# Reshaping a minibinder for a streptococcal ATPase

The target is an ATPase from Streptococcus, or possibly one domain of it: MQRLEKYYPVDLGLRHLLLPDHKEDIGHILENMVYLELRRRYSQVYVGNLDKYEVDFVVVTDLGHYAYYQVSETTLAPETLERELRPLEAIKDQFPKYLLTMDTIQPTANYNGIEKKNIIDWLLEK

The starting binder has 66 residues: DIITDNYLEKDGHRFRRVRARSPEADREYERFERDFRENSEDLSEAAYERAWKRFIRRLLKKWLGL

The predicted pose of the binder on its target:
Amino acid sequence: MQRLEKYYPVDLGLRHLLLPDHKEDIGHILENMVYLELRRRYSQVYVGNLDKYEVDFVVVTDLGHYAYYQVSETTLAPETLERELRPLEAIKDQFPKYLLTMDTIQPTANYNGIEKKNIIDWLLEK
Amino acid sequence: DIITDNYLEKDGHRFRRVRARSPEADREYERFERDFRENSEDLSEAAYERAWKRFIRRLLKKWLGL
């Protein structure tokens, strides 16, 4: 069997993930990048409907273990922060809950167990 | 809890599996993942992670200007 060296068509793959109509915004780009990294880390990635709320991502981290993610460009405005935290706060279990943003001011925080992280740091962490 | 290819059912809620925004995008994404794994098959876990982070850094620069 012959092994073939392959070039990764990064531009084509990412382009198709973002938007069919070439309408892009920073929030969708960030969500797609978080999705790619979650798929690298875990085999199963879900979008969450909790009756009234949506959680951007839910993953199975191990047998019977989960983690939850919200993605936003920024949460420095208090109203935005409250809105992004609300779906995570509605989840009653004790599994990890993350808020990922591009904030460089206050890039980390903890909101009653919800861990805020910078997206770039999270994508590149060891 | 019920875990399938299409959904996760937990605490009375059903979370649906993430899909790309179109069937074409799904195929391109799956092809990319397969190609990346195949070209990385002989790498150690540490080397694989370094290769993946290089790919992520290229995406950051290309799509976000970072």

The site has two neighboring parts. One is a sheet, where the target's Val45 and Val47 offer backbone hydrogen bonds beside Tyr46, Val58 and Tyr66. The other is helical, with hydrophobic Ile26, Ile29, Met33, Leu36, Ile120, Leu123 and Leu124 bordered by Arg39 and Arg40. The starting binder laid its strands against the first and its helices against the second.

Every structure and outcome here comes from prediction, and none was measured in a lab. Each trial made replacements in the best binder so far, called the reference, and only an improvement was carried forward.

## 1. Phe32 to Met and Leu64 to Lys

Computed binding went down sharply. The pair left no reliable model of the complex. Leu64 had rested against the target's Ile26 and Ile29, while Phe32 only grazed its Val10. A charged lysine on that hydrophobic patch is a plausible cause, though Phe32 may have supported the binder's fold.

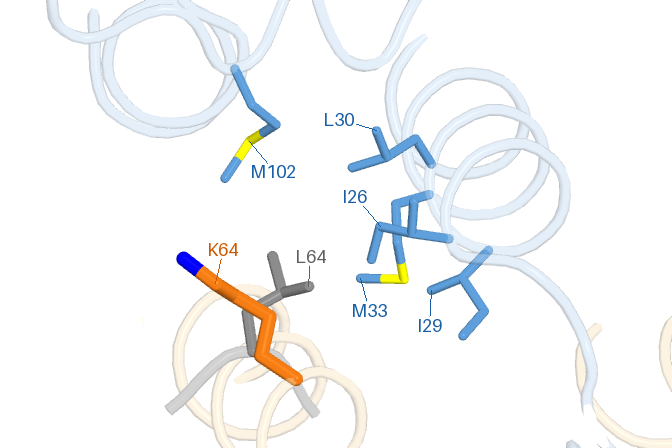
Leu64 to Lys near the target's Ile26, Ile29 and Met33, with the old side chain gray, the new one orange and target residues blue. In every panel, a dashed line is a polar contact in that particular model; the text goes by what most predictions agree on, which may be fewer bonds.

## 2. Glu28 to Trp

This variant scored below the reference. Glu28 had touched the target's His16, whereas tryptophan met its Gly13 and Leu36. The binder moved and gained a salt bridge from Glu49 to the target's Arg40. The bulky ring may have forced a poorer overall fit despite the new contacts.

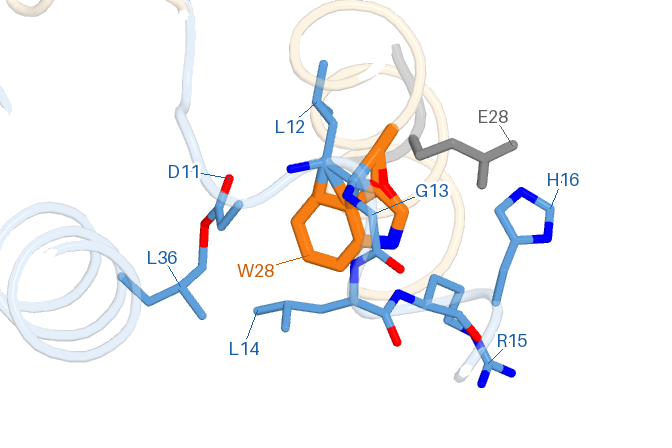
Glu28 to Trp beside the target's Gly13, His16 and Leu36.

## 3. Phe15 to Val

The replacement was predicted to be deleterious. Phenylalanine had covered the target's Tyr46, Gly48, Leu50 and Val58, but valine held no lasting contact. The binder shifted, losing hydrogen bonds from Asp1 and Thr4 to the target's Tyr66 and Tyr46. A large ring here appears to anchor the surrounding strands.

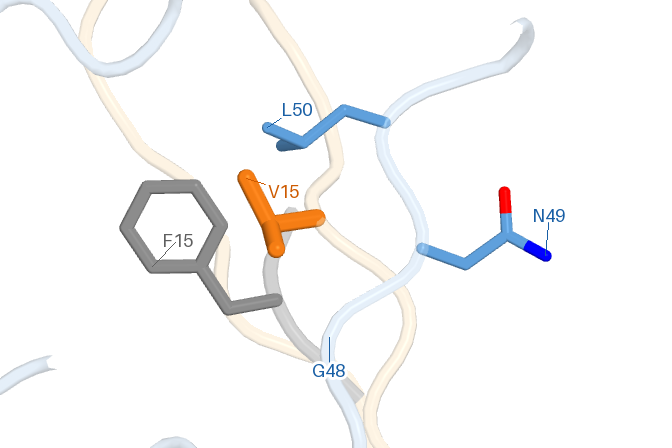
Phe15 to Val near the target's Gly48, Asn49 and Leu50, with the old binder laid onto the new pose.

## 4. Phe15 to Tyr and Leu60 to Arg

Together these made a far poorer predicted binder. No dependable placement emerged. Tyrosine added a hydroxyl to the ring lying on the target's sheet, while arginine put a charge where Leu60 had met the target's Met33 and Ile120. The latter is chemically harsher, but this trial could not separate them.

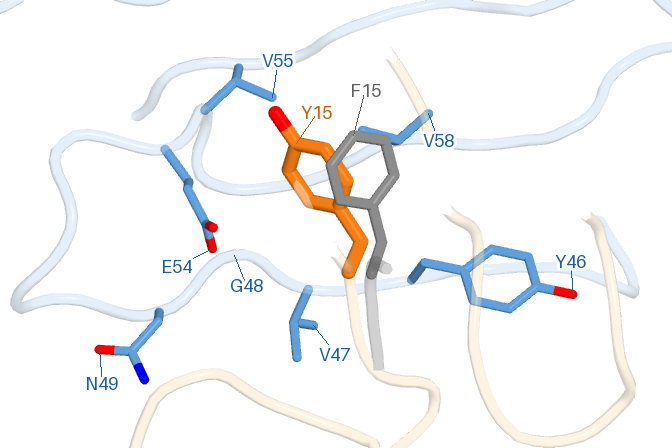
Phe15 to Tyr among the target's Tyr46, Gly48, Glu54 and Val58.

## 5. Glu49 to Arg

The charge reversal was predicted to be neutral. Both side chains only brushed the target's Arg40 and Lys126, which may be why their charge mattered little. Nearby, the binder's Tyr48 lost touch with the target's Arg40 at no evident cost.

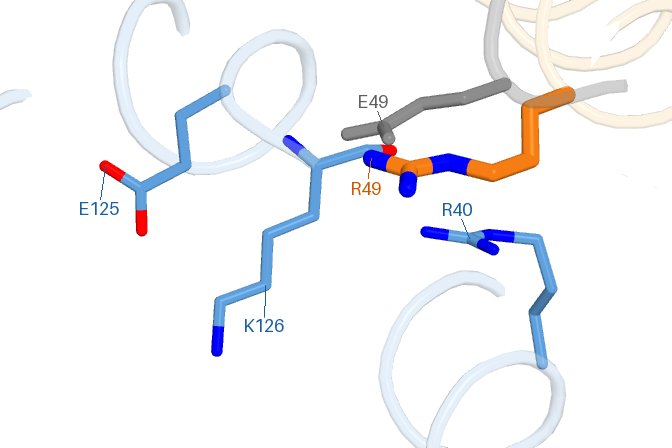
Glu49 to Arg near the target's Arg40, Glu125 and Lys126.

## 6. Leu8 to Val and Ile56 to Ala

The pair scored far below the reference. The complex could no longer be modelled with confidence. Leu8 had sat against the target's Tyr46 and Tyr66, and Ile56 against its Leu123. Shortening both probably weakened hydrophobic packing in both halves of the site.

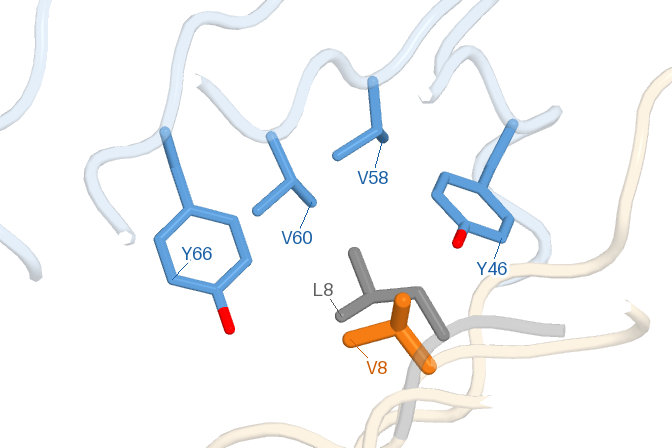
Leu8 to Val beside the target's Tyr46, Val58 and Tyr66.

## 7. Tyr29 to Leu and Tyr48 to Asp

This combination was computed to be unfavorable. Tyr29 had spanned the target's Tyr35, Leu36 and Arg39, of which leucine kept only Arg39. Tyr48 had leaned on the target's Arg40, and aspartate found no steady partner despite its complementary charge. The binder also moved. Broad rings may suit these arginines, though either replacement could explain the loss.

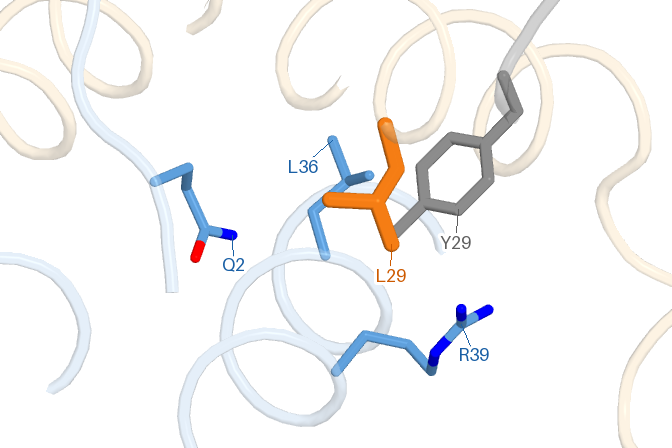
Tyr29 to Leu near the target's Leu36 and Arg39, with the old binder laid onto the new pose.

## 8. Asp35 to Met and Leu59 to Ala

Computed binding fell steeply. The binder's position on the target became uncertain. Asp35 had made no regular contact, whereas Leu59 had lain against the target's Met33. Losing that hydrophobic bulk is the more direct explanation, but an effect of methionine cannot be excluded.

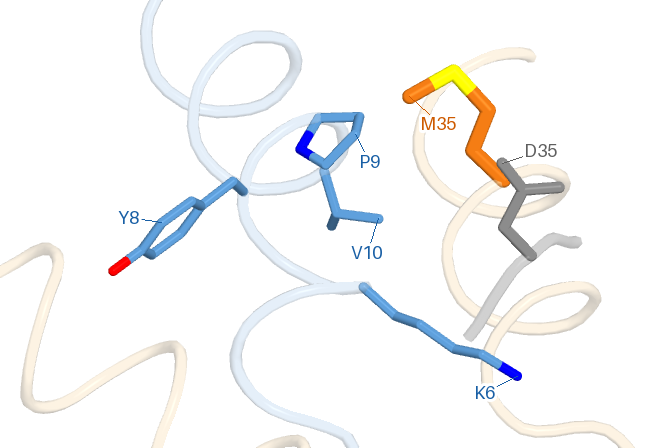
Asp35 to Met near the target's Lys6, Tyr8 and Val10.

## 9. Ala20 to Ser

Serine gave a better predicted binder, which became the reference. Neither side chain kept a steady contact with the target, so the contacts do not explain the gain. The hydroxyl might influence the shape of this binder loop.

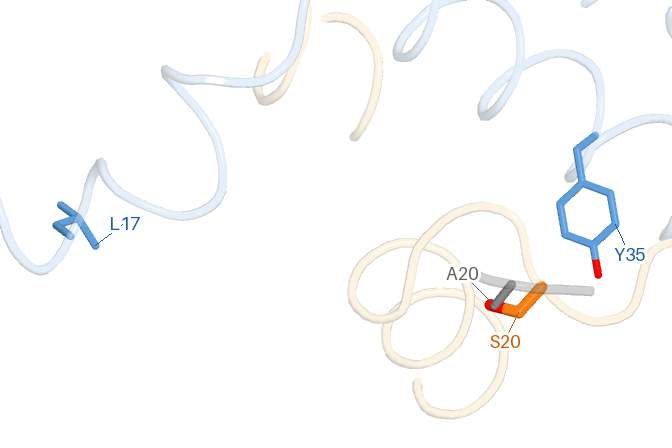
Ala20 to Ser near the target's Leu17 and Tyr35.

## 10. Arg21 to Lys

Computed binding was essentially unchanged. In the new reference, Arg21 formed a salt bridge with the target's Glu31 and touched its Tyr35 and Phe57. Lysine lost Tyr35 but kept the rest, apparently enough to stand in for arginine.

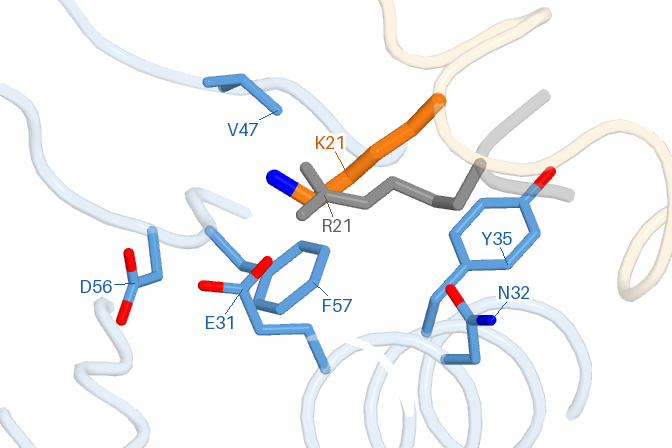
Arg21 to Lys among the target's Glu31, Tyr35 and Phe57.

## 11. Tyr7 to Glu and Asp26 to Tyr

These replacements were predicted to be deleterious. Position 7 only skimmed the target's Tyr46 before and after. Asp26, however, had formed a salt bridge with the target's Arg39, and tyrosine offered no stable substitute. The binder's Val18 also lost packing against the target's Tyr35 and Val45. The missing bridge may have contributed, although it was not tested alone.

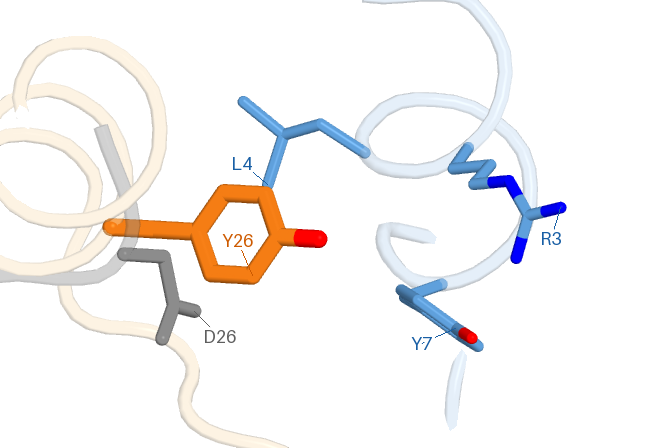
Asp26 to Tyr near the target's Arg3, Leu4 and Tyr7, with the old binder laid onto the new pose.

## 12. Arg14 to Phe and Glu24 to Arg

The variant scored about level with the reference. Position 14 lost a backbone hydrogen bond to the target's Asn49. Position 24 traded a like-charge encounter with the target's Asp21 for a salt bridge to the target's own Glu24. The effects may have cancelled, or both may have been minor.

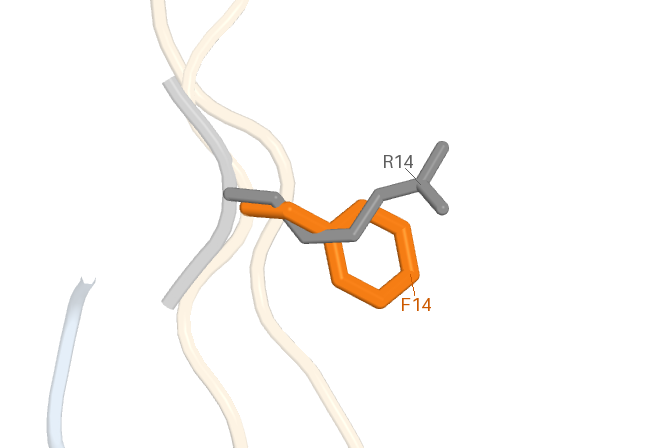
Arg14 to Phe, with no target residue close enough to be drawn.

## 13. Phe15 to Tyr and Arg21 to Phe

Computed binding went up, and both replacements entered the reference. Tyr15 kept the ring's contacts with the target's Tyr46, Val47, Gly48 and Val58 while reaching Glu54 and Val55. Phe21 gave up the salt bridge but nestled against the target's Glu31, Asn32, Tyr35 and Phe57.

Wider aromatic packing plausibly explains the gain, though neither replacement can claim it alone. Since Tyr15 was accommodated here, Leu60 to Arg became the likelier cause of the loss in trial 4.

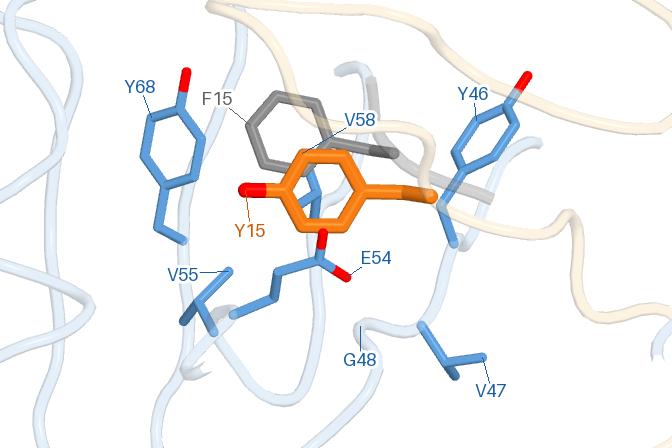
Phe15 to Tyr among the target's Tyr46, Glu54, Val55 and Val58.

## 14. Arg14 to Val and Glu49 to Arg

The pair was computed to make little difference. Position 14 stayed marginally in touch with the target's Glu54. Arg49 brought a like charge near the target's Arg40, while the binder's Lys53 moved away from it. Both replaced positions again looked tolerant.

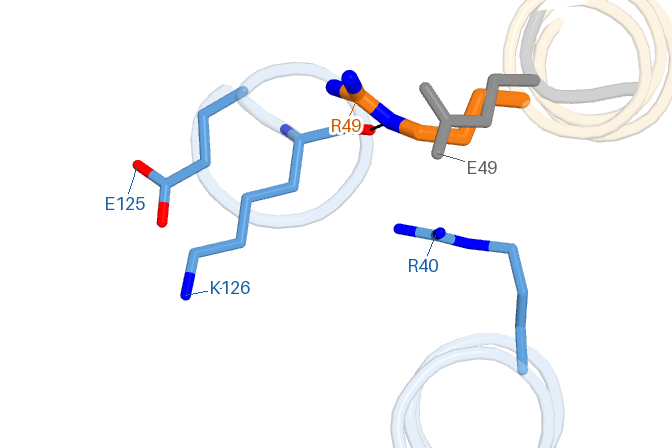
Glu49 to Arg beside the target's Arg40, Glu125 and Lys126.

## 15. Val18 to Ile

Isoleucine was predicted to be neutral. It preserved the backbone hydrogen bond to the target's Val45 and the packing with Tyr35, Val45 and Val47, exchanging Tyr46 for Phe57. Either branched hydrophobic side chain seems to fit this spot.

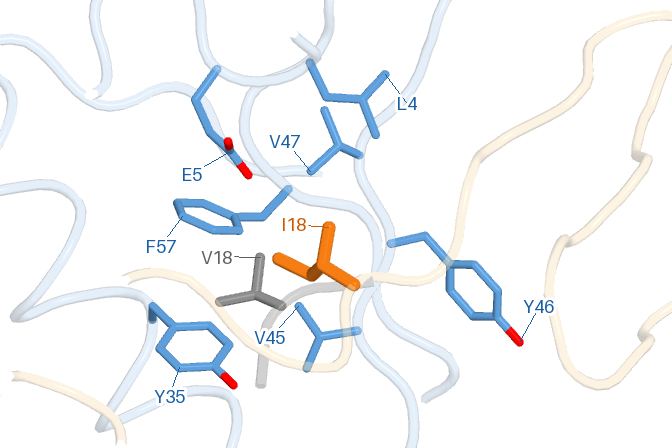
Val18 to Ile among the target's Tyr35, Val45, Val47 and Phe57.

## 16. Glu30 to Asp

Computed binding held steady. Neither acid engaged the target consistently, so shortening this helix side chain while keeping its charge presumably left the interface undisturbed.

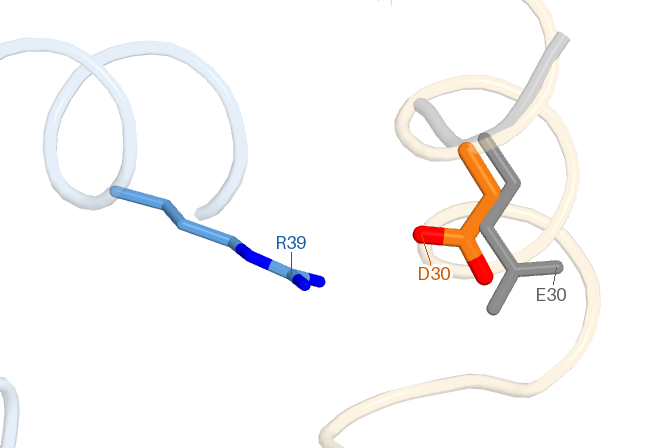
Glu30 to Asp near the target's Arg39.

## 17. Asp1 to Leu and Leu59 to Ala

The result was a much poorer predicted binder. Leu1 still touched the target's Tyr66 but lost aspartate's hydrogen bond to it. Ala59 still reached the target's Met33, with much less side chain to offer, and the binder's Tyr29 lost the target's Leu36. Leu59 to Ala had now appeared in two large losses, making it suspect.

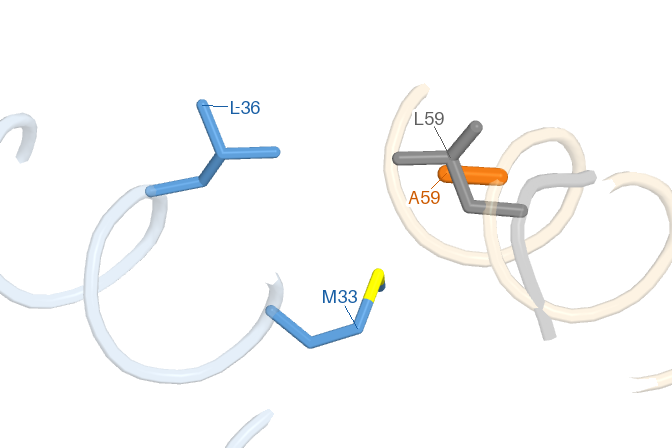
Leu59 to Ala beside the target's Met33 and Leu36.

## 18. Asp1 to Ala

This variant scored on a par with the reference. Alanine lost the hydrogen bond to the target's Tyr66 and scarcely reached its ring, while the binder's Lys10 gained a hydrogen bond to the target's Tyr68. Asp1 therefore seemed dispensable, pointing further toward Ala59 in trial 17, although Leu1 was never tried alone.

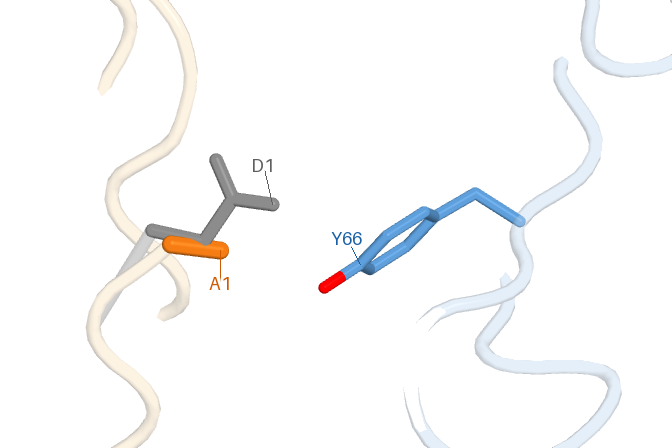
Asp1 to Ala next to the target's Tyr66.

## 19. Phe21 to Leu and Leu60 to Ser

The two were computed to be unfavorable. Leu21 retained phenylalanine's target partners, whereas Ser60 kept only a faint touch on the target's Met33 and Ile120. The binder's Ile56 also lost Met33. A small polar residue on this hydrophobic patch is the likelier cause, but losing the ring at position 21 may have contributed.

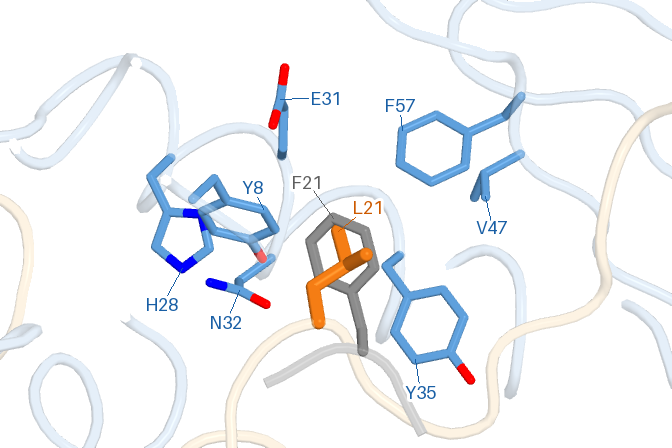
Phe21 to Leu among the target's Glu31, Asn32, Tyr35 and Phe57.

## What this target wants from a binder

The best design came from trial 13 and carried Phe15 to Tyr, Ala20 to Ser and Arg21 to Phe. It scored above the starting binder, with a confidently predicted interface.

Its sequence: DIITDNYLEKDGHRYRRVRSFSPEADREYERFERDFRENSEDLSEAAYERAWKRFIRRLLKKWLGL

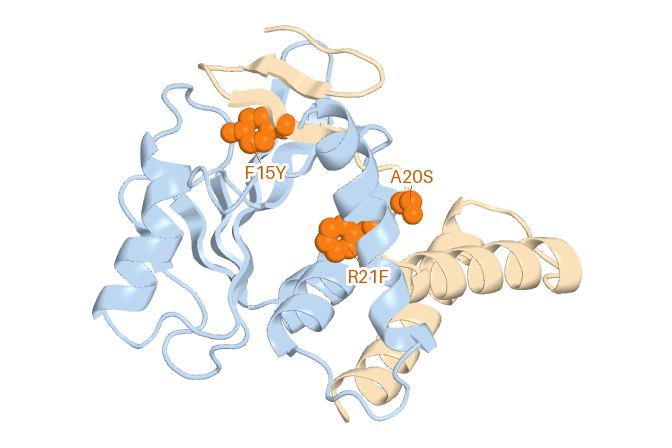
The final complex, with the target pale blue, the binder pale orange and side chains that differ from the start as orange spheres.

Along the target's sheet, the predictions favor an aromatic ring at binder position 15, backbone pairing through positions 16 and 18, and valine or isoleucine at 18. The best combination paired Tyr15 with Phe21, which lay against the target's Tyr35 and Phe57. Ser20 was favored for reasons the contacts leave open.

On the helical side, the predictions favor keeping large hydrophobic residues at binder positions 56, 59, 60 and 64, over the target's Ile26, Ile29, Met33, Ile120 and Leu123. They also lean toward retaining the binder's Leu8, Asp26, Tyr29 and Tyr48. All of this evidence came from paired replacements, so individual contributions remain uncertain.

Binder positions 14, 30 and 49 tolerated the changes tried, as did position 1 with alanine. The predictions argue against a small side chain at 15, tryptophan at 28, and charged, polar or shortened residues on the binder's hydrophobic helix face.